The target was a ligand-binding SRPBCC domain-containing protein from Halieaceae.

Target sequence: MPGFVFSSTLALPLADASARLLRPPAVNAELGPWLRMTMPAPWGERPLPDWPVGRPLFRSVILLLGVLPLDLHHFRLEATGEAGFYERSSSLVMRSWRHKRLLRAAPGGTLVEDRVVFACRLPGLGSLLAPVYRAVFRHRHRRLRRWYAQVGKQAP

Starting minibinder sequence: EKYASLRALITALDEYAVKNGIDLIFAITFDEDGDAISADIFVSGATEDFLEYAKKSIKDLGLKIESFSYDKDTGTAKIRVV

This is the structural model for those sequences.
């Protein structure tokens, strides 16, 4: 199954990164303005470390520009905590979607690592969608870098 | 092997970048068998000194630059490593 890892070091302490990044509104802030995932109550109002694991939790519509439905994502966590989460989901498009986000203390603040491995339901679609999902995660990390840039951008 | 070399590269470049206010995004691509095949390094706030350090670090770890671009006007760079 195709996969990739994205990583960046953010200029804030681990506890602050955990508190800020592991929330549903923060996930959508990373995806914006291009994509949005619907997050029904009560899950949209709770930090991801507080979500139950091991069972299907809710269905999320993935929207392009807030309006065009692209997929129906069946959200499920295998693990979650203050250091990140391990998602094991499926969708109308994906037979399996595995996403692990890990936060670790590092020189300069917090290393954020996103590992993704997926398989599409249609044979061959994975090679077409792999560059799309790499671009999505590059975009997410570009937004995180912009918000939590290293020391030189924080000085003034 | 390659994954270990790419991780060592990430560590070295990230340490330099943190000290010098440079922003990096690292992306490792895996093939169908789960083996690392390439990495992309996206740089914001690139300096000539950083890029020289990156090229040396890539070479010292036995990795090869497949492509390299640097836009001096925006201070952005992309390095593809194999």
């Amino acid at each position: 199954m195709p996969g990739f890892v994205f990583s960046s070091t953010l200029a804030l302490p681990l506890a602050d990164a955990s508190a800020r990044l592991l929330r549903p509104p923060a996930v959508n802030a990373e995806l914006g303005p291009w994509l949005r995932m619907t997050m029904p109550a009560p899950w949209g109002e709770r930090p991801l470390p507080d979500w139950p694991v091991g069972r299907p939790l809710f269905r999320s519509v993935i929207l392009l520009l807030g309006v065009l439905p692209l997929d129906l994502h069946h959200f499920r966590l295998e693990a979650t905590g203050e250091a990140g989460f391990y998602e094991r989901s499926s969708s109308l498009v994906m037979r399996s979607w595995r996403h692990k986000r890990l936060l670790r203390a590092a020189p300069g603040g917090t290393l954020v690592e996103d590992r993704v491995v997926f398989a599409c339901r249609l044979p061959g679609l994975g090679s077409l969608l792999a560059p799309v999902y790499r671009a999505v995660f590059r975009h997410r990390h570009r937004r995180l870098r912009r918000w939590y840039a290293q020391v030189g951008k924080q000085a003034p | 092997e390659k994954y270990a070399s790419l991780r060592a590269l990430i560590t070295a470049l990230d340490e330099y970048a943190v000290k010098n206010g440079i922003d990096l995004i690292f992306a490792i691509t895996f093939d169908e068998d789960g083996d690392a095949i390439s990495a992309d390094i996206f740089v914001s706030g690139a300096t000539e000194d950083f890029l020289e350090y990156a090229k040396k670090s890539i070479k010292d770890l036995g990795l090869k630059i497949e492509s390299f671009s640097y836009d001096k006007d925006t201070g952005t760079a992309k390095i593809r490593v194999v």

All structures and changes in binding described here were computed, not measured.

## Round 1: K19A and F42D

Binder K19, in helix 1, had no steady target contact, while F42, in strand 2, lay against target R138. When introduced together, K19A and F42D improved predicted binding, and the variant became the parent.

A19 made no steady contact either, but D42 formed a salt bridge with target R138. Binder D23 gained contacts with target Q150 and V151, and binder K78 came near the like-charged target R142. A carboxylate plausibly suited this arginine-rich surface, although neither mutation was tested alone.

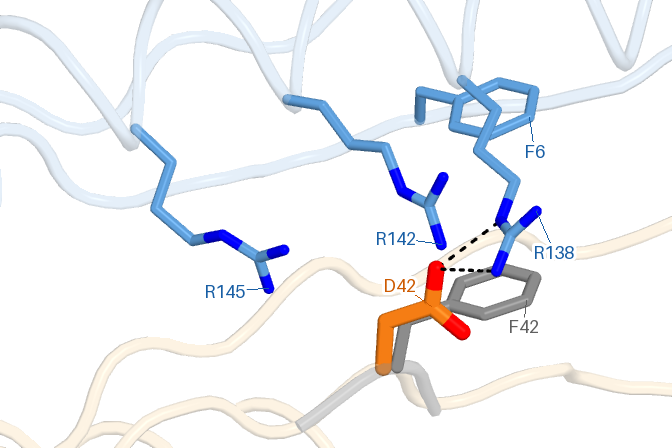
F42D is shown with the old side chain in gray, the new one in orange, and target F6, R138, R142 and R145 in blue. Throughout, dashed lines are the polar contacts of just the one model drawn; some don't hold up in repeat predictions, and the text doesn't count them.

## Round 2: I10R and F30H

Binder I10, in helix 1, grazed target S7. In strand 1, F30 made a backbone hydrogen bond to target G3 and rested on G3, F4 and V5. Per the model, I10R with F30H probably impaired recognition severely.

No reliable bound arrangement emerged. The more polar histidine may have suited this nonpolar patch poorly, but either mutation could have contributed.

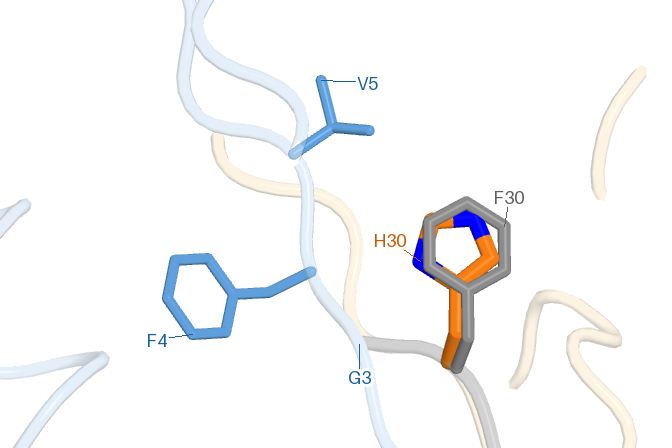
F30H is shown near target G3, F4 and V5, with the variant laid onto the parent's pose.

## Round 3: F26Y

Binder F26, in strand 1, shared a backbone hydrogen bond with target S7. For the F26Y variant, predicted affinity fell far below the parent's.

The binder could not be placed with confidence. Tyrosine adds only a hydroxyl, so the ring's surroundings may have been too tight or too nonpolar for it.

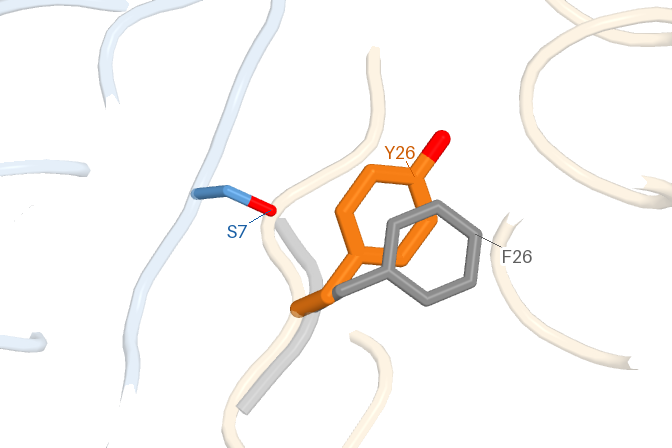
F26Y is shown beside target S7.

## Round 4: L24K

Binder L24, in strand 1, lightly touched target S7 and S8. Under L24K, modelled binding was far worse.

The complex had no dependable geometry. Because leucine made so little target contact, the added charge may have disturbed the binder's own packing.

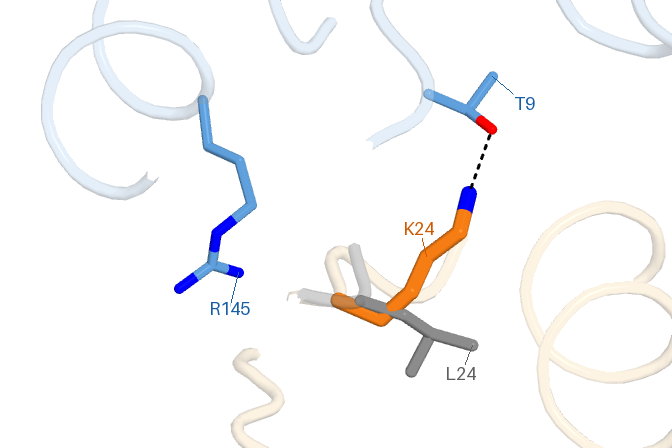
L24K is shown with target T9 and R145.

## Round 5: V18I

Binder V18, in helix 1, sat against the target loop at P107 and G108. Introducing V18I impaired predicted binding.

I18 kept both contacts and also reached target T9. The contacts did not explain the decline, but touching more of the target was evidently no guarantee of improvement.

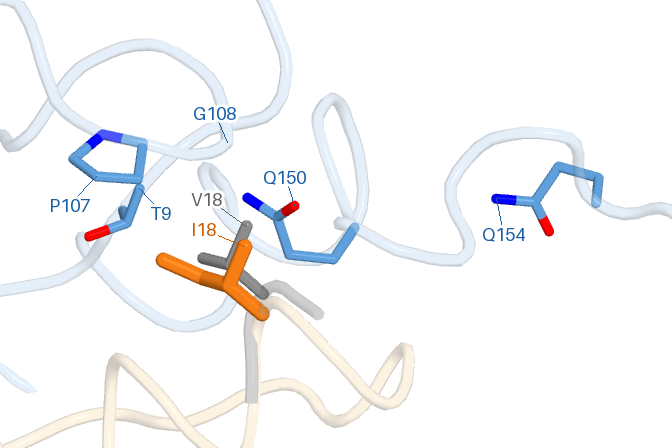
V18I is shown near target T9, P107 and G108.

## Round 6: A27V and I28V

In binder strand 1, A27 lay against target F6, and I28 made a backbone hydrogen bond to target V5. The model indicated that A27V with I28V probably weakened recognition greatly.

Both contacts persisted, while binder D23 lost its hydrogen bond to target V151. Crowding at position 27 or lost packing at 28 could have been responsible, but the two were not separated.

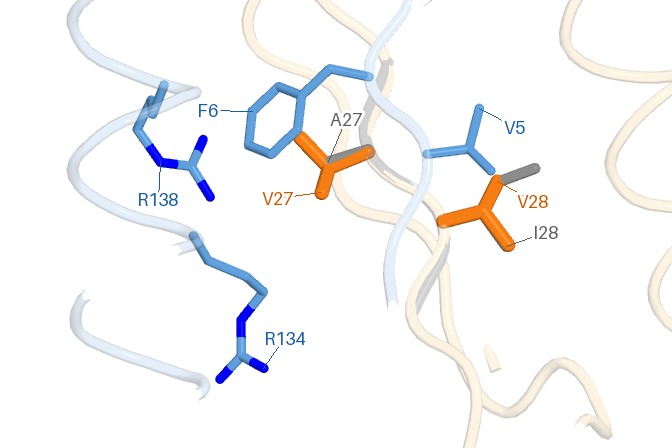
A27V and I28V are shown with target V5, F6, R134 and R138.

## Round 7: F26Y and G45Y

Binder F26 paired with the backbone of target S7, while binder G45, in a loop, brushed target V151. For the variant carrying F26Y and G45Y, computed affinity dropped sharply.

No convincing pose was found. F26Y alone had already done the same, so little could be learned about G45Y.

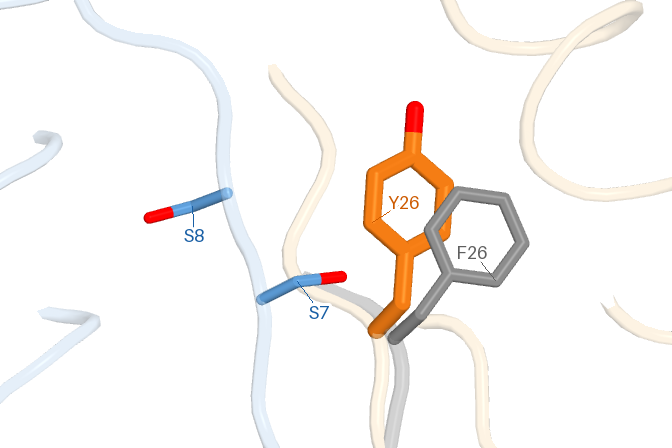
F26Y is shown beside target S7 and S8.

## Round 8: I10V

Binder I10 made only glancing contact with target S7. Under I10V, predicted binding was much worse.

V10 still grazed S7, but binder V18 lost target G108, and binder D23 lost its hydrogen bond to target V151. Isoleucine may have helped seat helix 1 in a way that the shorter valine could not.

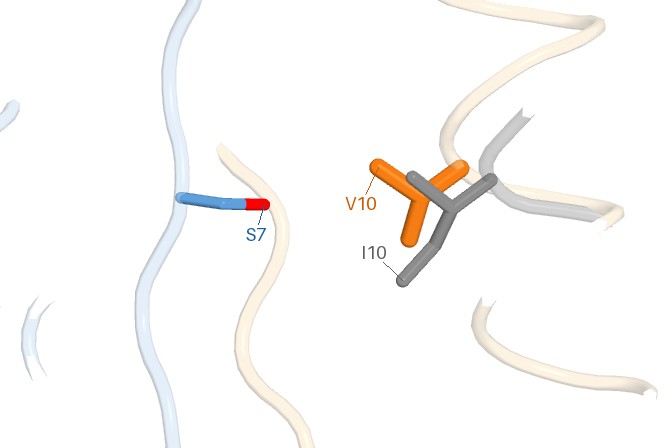
I10V is shown beside target S7.

## Round 9: R7E

Binder R7, in helix 1, formed a salt bridge with target E113 but also lay near target R104. The charge reversal R7E had essentially no effect on predicted binding and was not carried forward.

E7 found no steady partner, and binder V18 lost target G108. Losing an attraction and a repulsion together may have roughly balanced out.

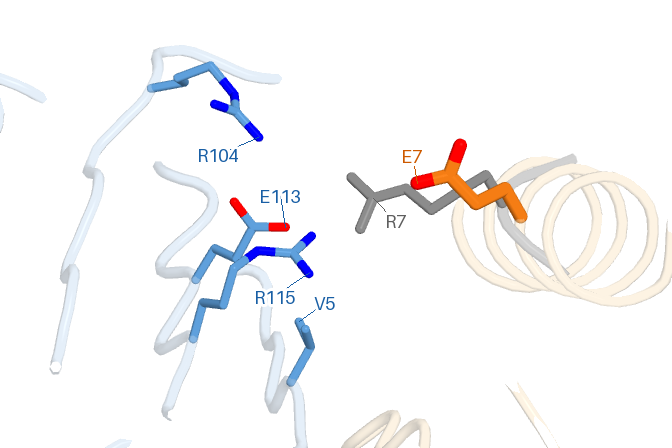
R7E is shown with target V5, R104, E113 and R115.

## Round 10: F30Y

Binder F30 covered target G3, F4 and V5 and bonded to the backbone of G3. Per the model, F30Y probably caused a large loss of recognition.

Y30 retained all these contacts, so they left the result unexplained. One possibility was the cost of burying a polar group, which could also have applied to histidine in round 2.

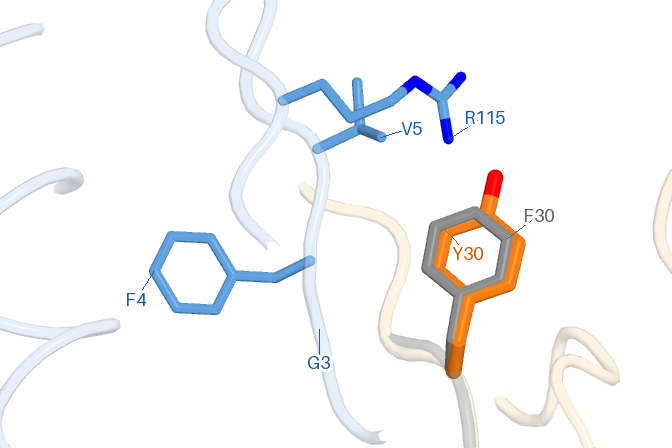
F30Y is shown with target G3, F4, V5 and R115.

## Round 11: F26N

Binder F26 met target S7 through its backbone. For the F26N variant, expected affinity fell steeply relative to the parent.

N26 kept that hydrogen bond, but binder V18 lost target G108, and binder D23 lost its packing against target A149 and its hydrogen bond to Q150. Taken with F26Y, this suggested that a wholly nonpolar ring supported the binder's shape.

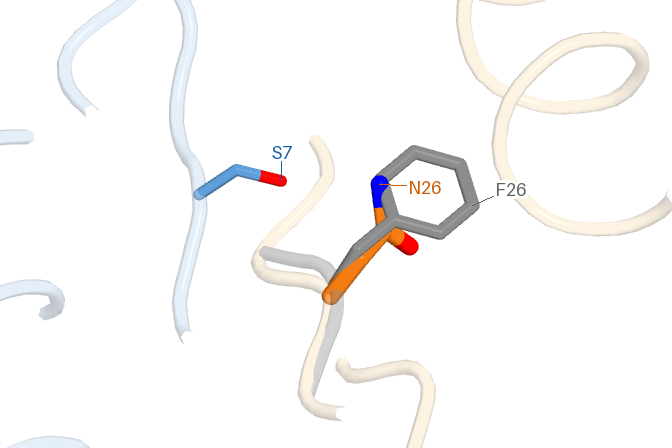
F26N is shown beside target S7.

## Round 12: D14Q

Binder D14, in helix 1, formed a hydrogen bond with target T9. Under D14Q, predicted binding was better, and this mutation joined K19A and F42D in the parent.

Q14 kept the hydrogen bond and also packed against T9, probably helped by its greater length. Target R145 gained a salt bridge with binder D42 and a contact with binder S44, while binder D23 lost its bond to target V151. Part of the benefit may therefore have been indirect.

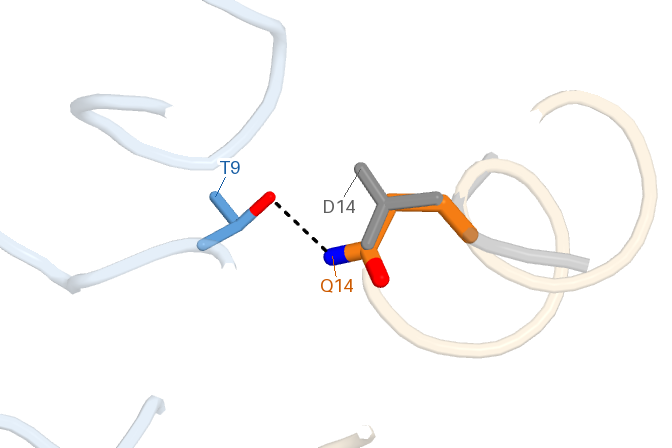
D14Q is shown beside target T9.

## Round 13: F26Y

In the new parent, binder F26 still paired with target S7. When introduced into this background, F26Y severely impaired predicted binding.

Again there was no reliable pose, suggesting that D14Q had not relaxed the preference for phenylalanine.

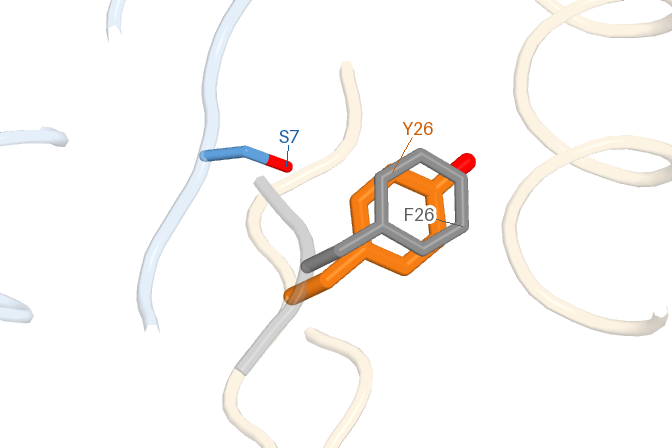
F26Y is shown next to target S7.

## Round 14: I10R

Binder I10 now had no steady target contact. According to the model, I10R probably impaired recognition.

R10 formed a hydrogen bond with target S7 and a salt bridge with target E113, and binder V18 reached target T9. However, binder R7 lost its bridge to E113, and binder D42 lost its bridge to target R145. As with valine, replacing isoleucine seemed to unsettle contacts elsewhere.

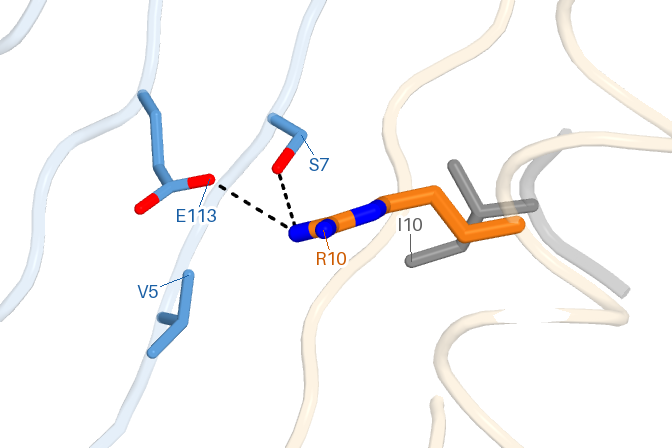
I10R is shown with target V5, S7 and E113.

## Round 15: D73K

Binder D73 lay in a loop with no lasting target contact. For the D73K variant, predicted affinity stayed about level, and the parent was retained.

K73 had no target partner either, which probably explained the indifference to charge.

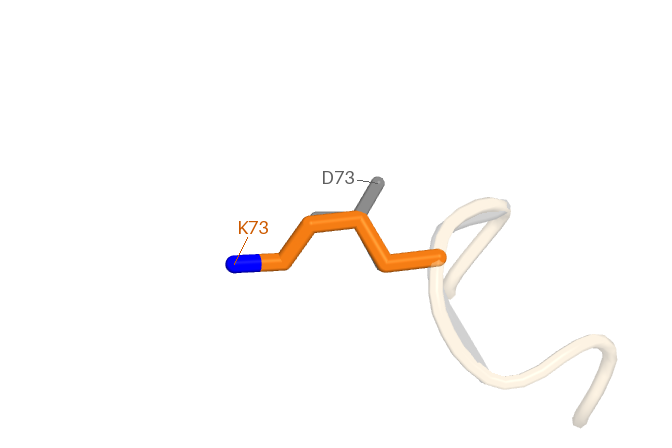
D73K is shown with no target residue close enough to draw.

## Round 16: I25M and T29N

In binder strand 1, I25 nestled among target F6, H141, R142 and R145, while T29 leaned on target R134. Under I25M and T29N together, computed binding was far worse.

M25 kept only H141 and R145, and N29 formed a hydrogen bond with R134. Binder D42 gained a salt bridge with target R138, but binder D23 lost target R145 and Q150. Flexible methionine may have filled the site less well than branched isoleucine, although T29N could have shared the responsibility.

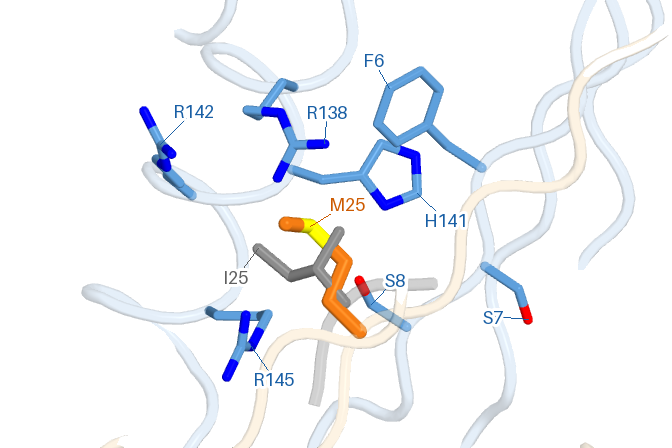
I25M is shown with target F6, H141, R142 and R145.

## The final design

The best design came from round 12 and carried D14Q, K19A and F42D. It was predicted to bind far better than the starting design, with a confidently modelled interface.

Final sequence: EKYASLRALITALQEYAVANGIDLIFAITFDEDGDAISADIDVSGATEDFLEYAKKSIKDLGLKIESFSYDKDTGTAKIRVV

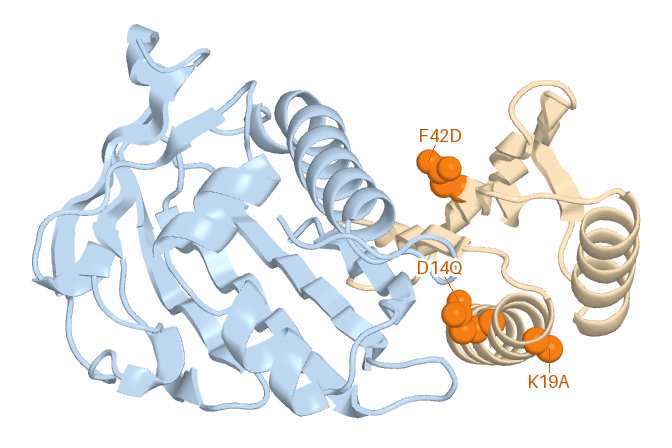
The final complex is shown with the target in pale blue, the binder in pale orange, and the side chains changed by D14Q, K19A and F42D as orange spheres.

The predictions favored a binder that paired its backbone with the target's N-terminal stretch, joining binder F26, I28, F30 and E32 to target S7, V5, G3 and M1, respectively. Nonpolar side chains accompanied this pairing, with binder I25 and A27 against target F6, and binder F30 over target G3 to V5. In helix 1, glutamine was preferred to aspartate at position 14, facing target T9, and valine to isoleucine at 18. Binder D23 lay against target R145, A149 and Q150, while binder D42 ended up bridging target R142 and R145. An acid appeared to suit position 42, though it was only tested together with K19A.

The predictions disfavored polar replacements for binder F26 and F30, even tyrosine, as well as lysine at 24 and valine or arginine at 10. The pairs A27V with I28V and I25M with T29N also fared poorly, whereas charge reversals at 7 and 73 mattered little. Overall, they favored preserving the nonpolar residues of strand 1, including those with little side-chain contact to the target, and refining the polar contacts around them.